# A helical minibinder against an Alcanivoracaceae DGPF domain

The surface that the binder covered on its target, a DGPF domain superfamily protein from Alcanivoracaceae, ran from an arginine-rich helix across a strand and loop to a short helical turn, with an acidic patch nearby.

Target sequence: MKYLCLIYVNEDALERLPADERRALRDSARALRQQLRQHQRLHASGMVASTLTATTLRYRNERRQIEPGPATEGPVQLAGWLVLEAAHLDEALALAAHLPACRLGAVEVRPVTTAEETP

The binder had 64 residues, arranged as two helices joined by a loop.

Starting sequence: SRLARLIRALIRVHAKIAKAQDAVDRAPSEAKYQELERLIEQADELKRMIREEKRRLRREAAQQ

Backbone model:
């Protein structure tokens, strides 16, 4: 079964860390991805650029709104994603618990569904 | 504007980071890791400059 892991970080808090600490976190995350790939647990992954490069599109009252910045408010923002192969949620959470983002923000884990449920 | 130029520069560095990451993933080497880290540090500096410029513009607007 596939689980989507949404990686959220506090960009300001990360920026305030010493450079060597930021590098250590990147190395840790890279090592984890390599290990997951080696054990065929990593179906796909990606990083997204800083929220400083984000643009949000909405329709309100049938009018298009284009605004710089992320779609959601708050200090913790989307930074990346993984799709894990796991037997059940508890296994997916155990794998995701190794991600550095758990300390700097959050990792949201959701099962991937094939059902058409969105409008 | 200076803010727009900095954001465009950051977007360009992120494109280079994506290519450098792909190169590491295909065939890792110390040189490729060093180039990836150099680009990440460059992006970090651009982020600092962007945040500072946004603070400056807010201060300037508040004095109006």
């Amino acid at each position: 079964m596939k689980y989507l892991c949404l990686i959220y970080v506090n960009e300001d808090a990360l920026e305030r860390l010493p450079a060597d600490e930021r590098r250590a976190l990147r190395d840790s995350a890279r090592a984890l991805r390599q290990q997951l790939r080696q054990h065929q647990r990593l179906h796909a992954s990606g990083m997204v650029a800083s929220t400083l490069t984000a643009t949000t599109l909405r329709y309100r009252n049938e009018r298009r709104q284009i605004e710089p910045g992320p779609a959601t408010e708050g200090p913790v923002q989307l930074a990346g994603w993984l799709v894990l192969e796991a037997a059940h949620l508890d296994e997916a959470l155990a794998l995701a618990a190794h991600l550095p983002a758990c300390r700097l923000g959050a990792v949201e884990v959701r099962p991937v569904t094939t059902a058409e449920e969105t409008p | 504007s200076r803010l727009a130029r900095l954001i465009r520069a950051l977007i360009r560095v992120h494109a280079k980071i994506a290519k450098a990451q792909d190169a590491v993933d295909r065939a890792p080497s110390e040189a490729k890791y060093q180039e990836l880290e150099r680009l990440i540090e460059q992006a970090d500096e651009l982020k600092r400059m962007i945040r500072e410029e946004k603070r400056r513009l807010r201060r300037e607007a508040a004095q109006q």

Nothing was measured in a lab: the structures were predicted, and every effect was judged by computation. Each trial mutated the working design, the best binder so far, and only improvements were carried forward. Mutated residues always belonged to the binder, and their contact partners to the target.

## Around the target's Leu52 and Arg30

Trial 1 put phenylalanine in place of Leu10 and aspartate in place of Glu37. Leu10 had rested against the target's Leu52 and Thr53, while Glu37 had formed salt bridges with Arg23, Arg26 and Arg30. This variant was predicted to bind worse. It could not be placed on the target with confidence, and neither mutation could be singled out.

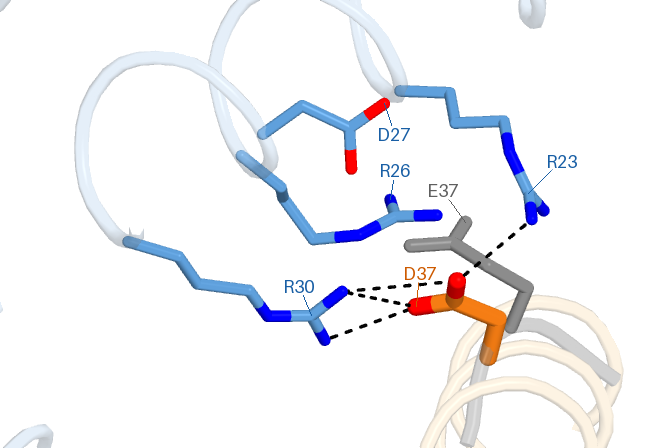
Aspartate (orange) in place of Glu37 (gray), with the target's Arg23, Arg26, Asp27 and Arg30 in blue. Dashes in these pictures mark polar contacts in a single prediction; some don't hold up in repeat predictions, and the text doesn't count them.

Trial 2 put glutamate in place of Ile7, which had grazed the target's Leu52. Predicted affinity went down. Again no reliable arrangement emerged, though a charge may have been poorly tolerated beside a leucine.

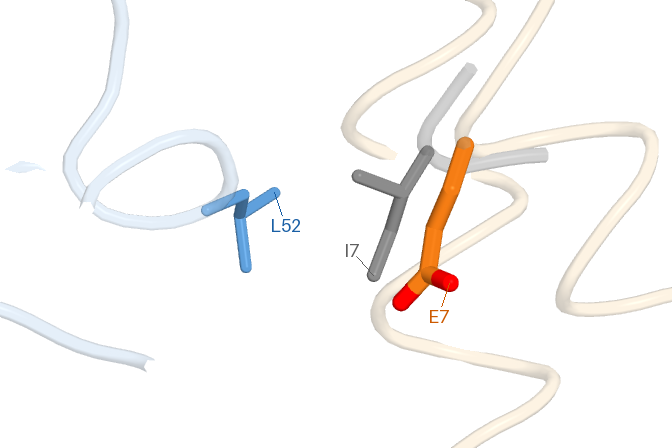
Glutamate in place of Ile7, with the target's Leu52.

Trial 3 put glycine in place of Leu36, which had brushed the target's Arg30. The modelled interaction was stronger than the working design's, and the mutation was kept. Gly36 made no consistent contact, but the binder's Tyr33 gained a hydrogen bond to Asp27, and its Arg51 met Leu52 as Leu10 left it. Removing bulk may have let the helices settle differently.

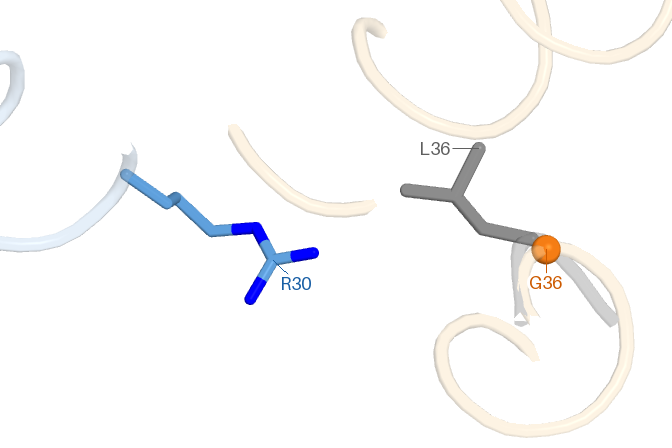
Glycine in place of Leu36, with the target's Arg30.

## The target's Met47 and neighbouring arginines

Trial 4 put glutamate in place of Gln21, which had just reached the target's Met47, and tyrosine in place of Ile40, which had leaned on Arg26. The binder was predicted to stick more tightly, and both were retained. Glu21 lay against Met47 and formed salt bridges with Arg30 and Arg33, Tyr40 stayed on Arg26, and the binder's Asp25 paired with Arg33. An added acid plausibly suited this basic surface, although the tyrosine may also have contributed.

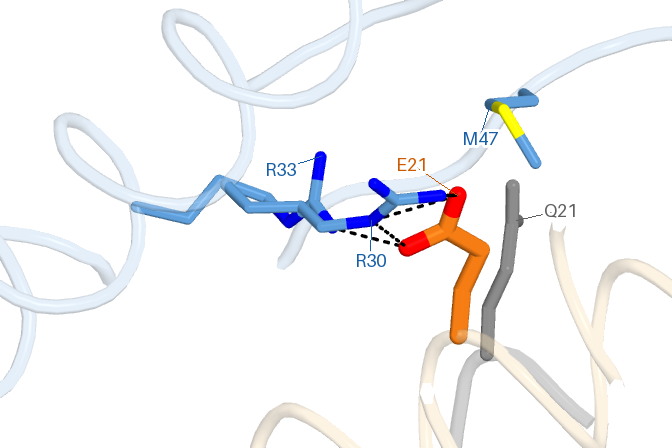
Glutamate in place of Gln21, with the target's Arg30, Arg33 and Met47.

Trial 5 put lysine in place of Ile11, phenylalanine in place of His14 and alanine in place of Gly36. Ile11 had touched the target's Thr53 and His14 its Ala49, while Gly36 had no regular partner. Computed binding was better, and all three went forward. Phe14 spread across Met47, Ala49 and Ser50, Lys11 stayed on Thr53, and Ala36 skimmed Arg30. The binder's Ile17 reached Met47, while its Tyr33 left Asp27. Fuller hydrophobic cover of Met47 was a plausible reason, but the mutations were not separated.

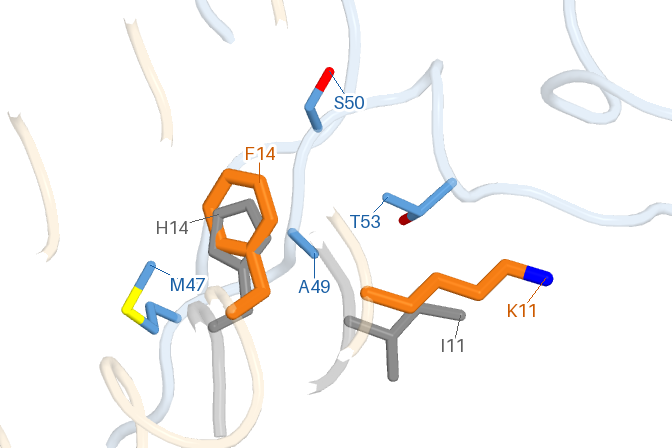
Phenylalanine in place of His14 and lysine in place of Ile11, with the target's Met47, Ala49, Ser50 and Thr53.

Trial 6 put isoleucine in place of Phe14, the ring spanning the target's Met47, Ala49 and Ser50. Predicted affinity fell. Ile14 held only Ala49, and the binder's Ile17 lost Met47, though Glu21 gained it. Hydrophobicity alone seemed insufficient without the ring's reach.

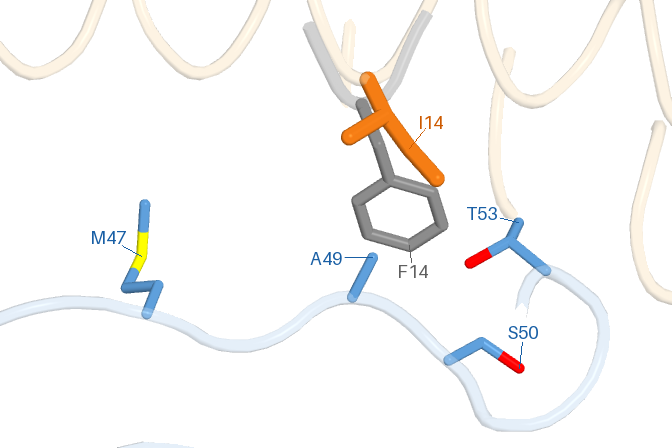
Isoleucine in place of Phe14, with the target's Met47, Ala49, Ser50 and Thr53.

Trial 7 put aspartate in place of Glu37, the partner of the target's Arg23, Arg26 and Arg30, and isoleucine in place of Tyr40, by then lying against Arg26 and Met47. The modelled interaction was far weaker than the working design's. Asp37 lost Arg23, Ile40 kept only Arg26, and the binder's Phe14 and Ile17 came off Met47. Both replacements may have been too short, though their shares of the loss were unknown.

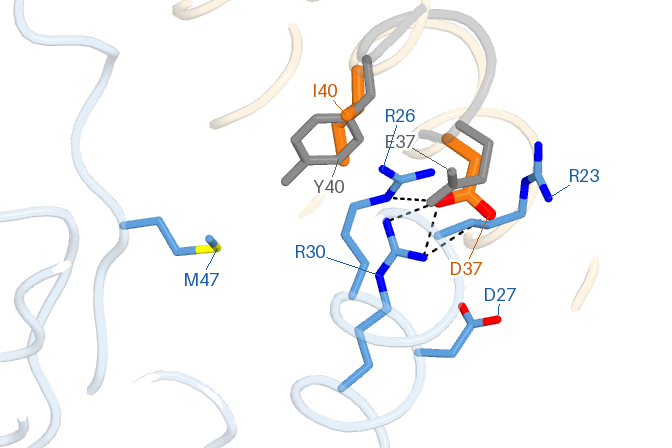
Aspartate in place of Glu37 and isoleucine in place of Tyr40, with the target's Arg23, Arg26, Asp27, Arg30 and Met47.

## The binder's loop and flanking helices

Trial 8 put tyrosine in place of Asp25, which had formed salt bridges with the target's Arg33 and Arg37. The binder was expected to stick about as before, so Asp25 stayed. Tyr25 lay against Arg33, Arg37 and Leu42, with backbone hydrogen bonds to Gln34 and Arg37, while the binder's Phe14 and Ile17 lost Met47. The new contacts apparently offset the losses.

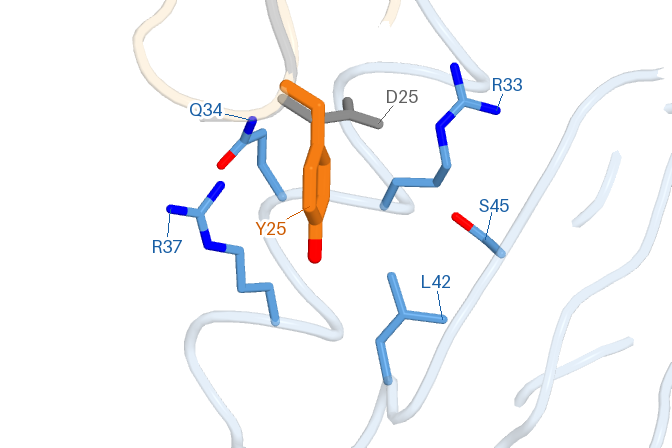
Tyrosine in place of Asp25, with the target's Arg33, Gln34, Arg37, Leu42 and Ser45.

Trial 9 put glutamate in place of Tyr33, which had rested on the target's Arg30. Predicted binding was about the same, and the mutation was dropped. Glu33 sat near the like-charged Asp27, and the binder's Phe14 lost Met47. Perhaps in compensation, its Glu21 gained Met47 and its Asp25 made a backbone hydrogen bond with Gln34.

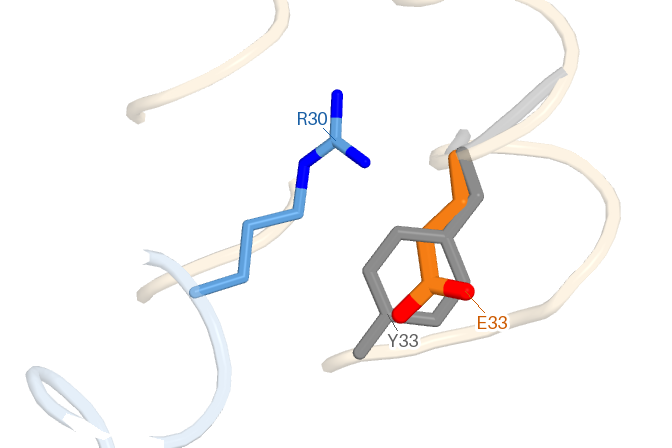
Glutamate in place of Tyr33, with the target's Arg30.

Trial 10 put asparagine in place of Phe14, which had covered the target's Met47, Ala49 and Ser50, and alanine in place of Glu37, which had bridged the arginines. Predicted affinity dropped sharply. Asn14 only grazed Ala49 and Thr53, Ala37 hardly reached Arg23, and the binder's Asp25 lost its bridge to Arg33. Giving up nonpolar contact and charge pairing together probably explained the drop.

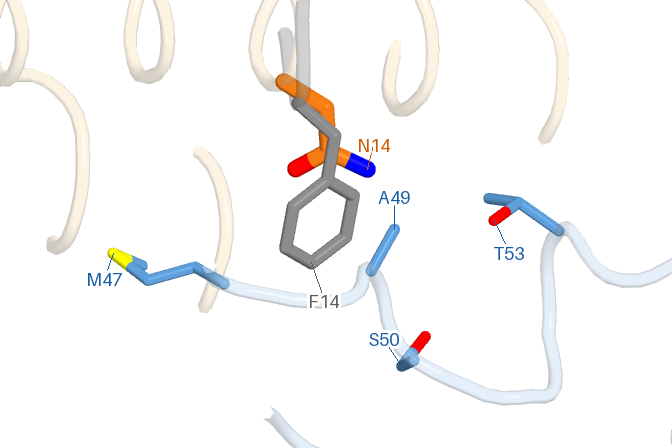
Asparagine in place of Phe14, with the target's Met47, Ala49, Ser50 and Thr53.

Trial 11 put methionine in place of Ile7, at the fringe of the target's Leu52. The computed interaction was weaker than the working design's. Met7 touched Leu52 just as lightly, and the binder's Arg51 slipped off it. Since glutamate had also fared worse here, isoleucine's branched shape may have supported the binder's own packing.

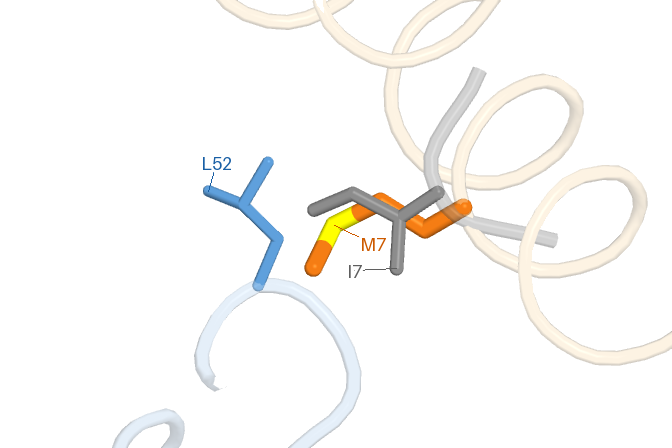
Methionine in place of Ile7, with the target's Leu52.

Trial 12 put lysine in place of Pro28, a loop residue that had brushed the target's Gln34. The binder was predicted to stick far less tightly. Lys28 found no lasting partner, the binder's Phe14 and Ile17 left Met47, and its Asp25 no longer lay against Arg37. Proline may have stiffened the turn that aligned the helices, or the nearby target arginines may have repelled lysine.

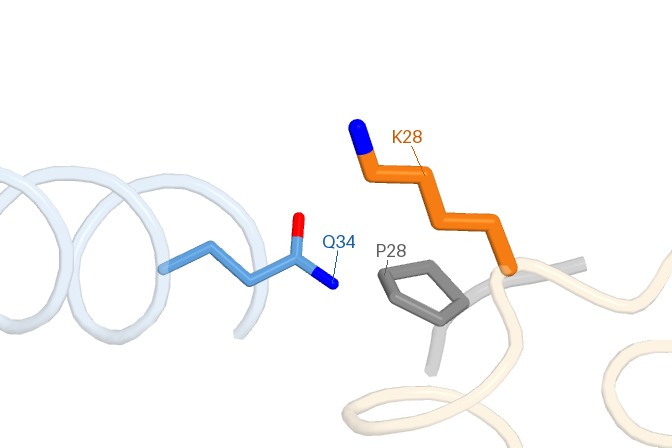
Lysine in place of Pro28, with the target's Gln34.

## Across the target's strand, loop and basic helix

Trial 13 put leucine in place of Lys11, glutamate in place of Phe14 and valine in place of Ala36. Lys11 had contacted the target's Thr53, Phe14 had covered Met47, Ala49 and Ser50, and Ala36 had skimmed Arg30. Predicted binding was far worse. Glu14 kept Ala49 and Ser50, hydrogen bonding to the latter's backbone, but lost Met47. Leu11 and Val36 made only glancing contacts. Losing the ring was a likely contributor, given trial 6, but was not isolated here.

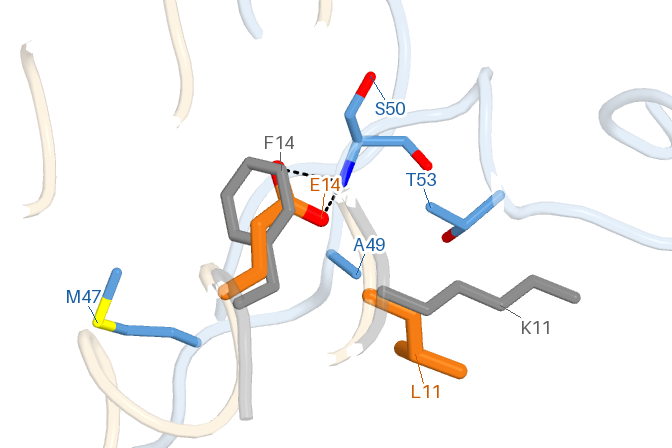
Glutamate in place of Phe14 and leucine in place of Lys11, with the target's Met47, Ala49, Ser50 and Thr53.

Trial 14 put threonine in place of Glu37, still paired with the target's Arg23, Arg26 and Arg30. Predicted affinity declined. Thr37 scarcely reached Arg23 and no other contacts changed, which pointed to the missing salt bridges as the cause.

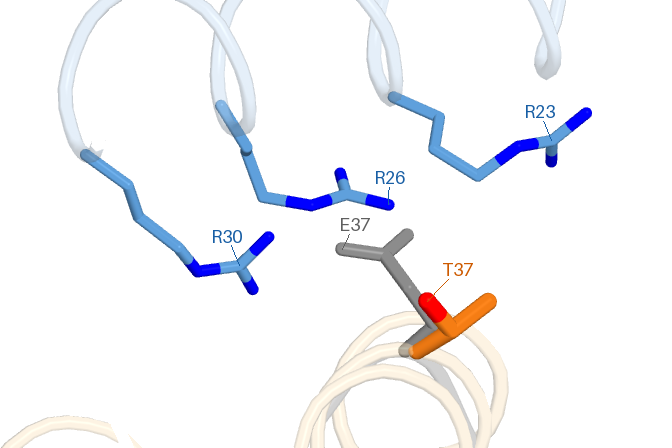
Threonine in place of Glu37, with the target's Arg23, Arg26 and Arg30.

Trial 15 put tyrosine in place of Ile17, which had sat against the target's Met47. The modelled interaction was stronger than the working design's, and the mutation was kept. Tyr17 stayed on Met47, joined by the binder's Glu21. Its Phe14 traded Ser50 for Val48 and its Tyr40 gained a hydrogen bond to Arg26, although Leu10 lost Leu52. The larger ring may have seated its neighbours better.

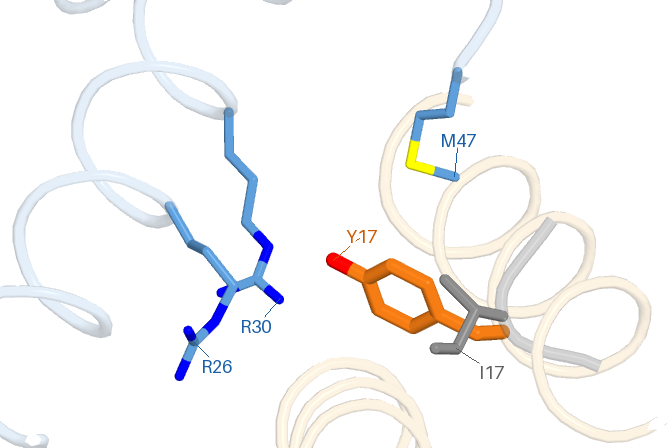
Tyrosine in place of Ile17, with the target's Arg26, Arg30 and Met47.

Trial 16 put tryptophan in place of Glu37, the acid among the target's Arg23, Arg26 and Arg30. The binder was expected to stick less tightly. Trp37 lay along Arg22 and Arg23, and the hydrogen bond to Arg26 passed from the binder's Tyr40 to Tyr17. Aromatic bulk apparently could not substitute for charge.

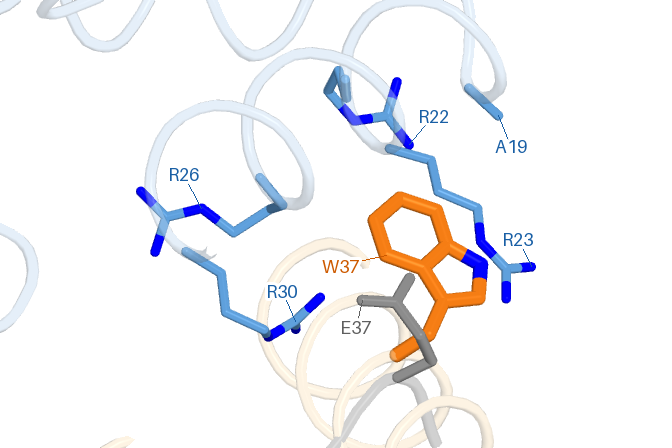
Tryptophan in place of Glu37, with the target's Ala19, Arg22, Arg23, Arg26 and Arg30.

Trial 17 put phenylalanine in place of Leu10, then resting on the target's Thr53. Computed binding was worse. Phe10 kept Thr53 and added Ser50, but the binder's Glu37 and Asp44 now lay near the target's Asp27 and Glu15, respectively. The ring may have nudged these like charges together.

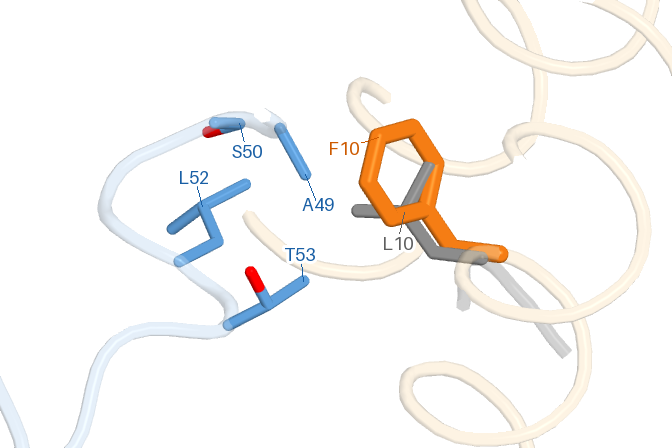
Phenylalanine in place of Leu10, with the target's Ala49, Ser50, Leu52 and Thr53.

## The whole interface

The best design came from trial 15 and differed from the start by Lys11, Phe14, Tyr17, Glu21, Ala36 and Tyr40. It was predicted to bind far better than the starting design, with a confidently modelled interface.

Final sequence: SRLARLIRALKRVFAKYAKAEDAVDRAPSEAKYQEAERLYEQADELKRMIREEKRRLRREAAQQ

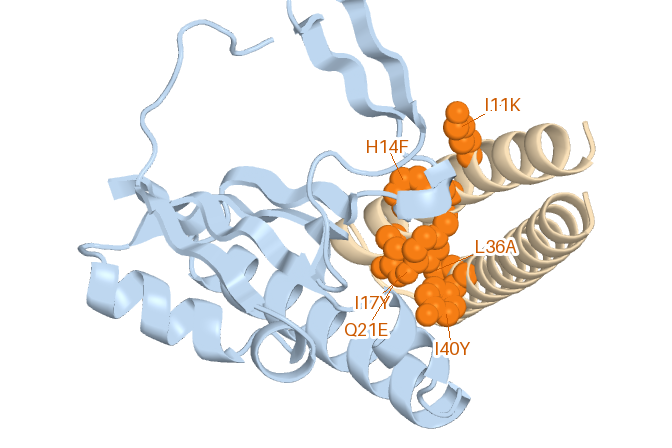
The final complex, with the target pale blue, the binder pale orange and the side chains that differ from the start as orange spheres.

The predictions favored aromatic rings at binder positions 14 and 17, over the target's Met47, and acids facing the arginine-rich helix. The best supported acid was Glu37, paired with Arg23, Arg26 and Arg30. The binder's Glu21, facing Arg30 and Arg33, and Tyr40, on Arg26, were favored as a pair, while positions 25 and 33 each tolerated the one substitution tried. Its Asp44 bridged to Arg22, its Arg51 to Glu11, Asp12 and Glu15, and its Lys47 and Ile50 covered Leu52, but these went untested.

The predictions also favored keeping the binder's Ile7, Leu10 and especially Pro28, despite their modest contacts. They weighed against smaller or polar side chains at position 14, uncharged ones at 37, and phenylalanine at 10.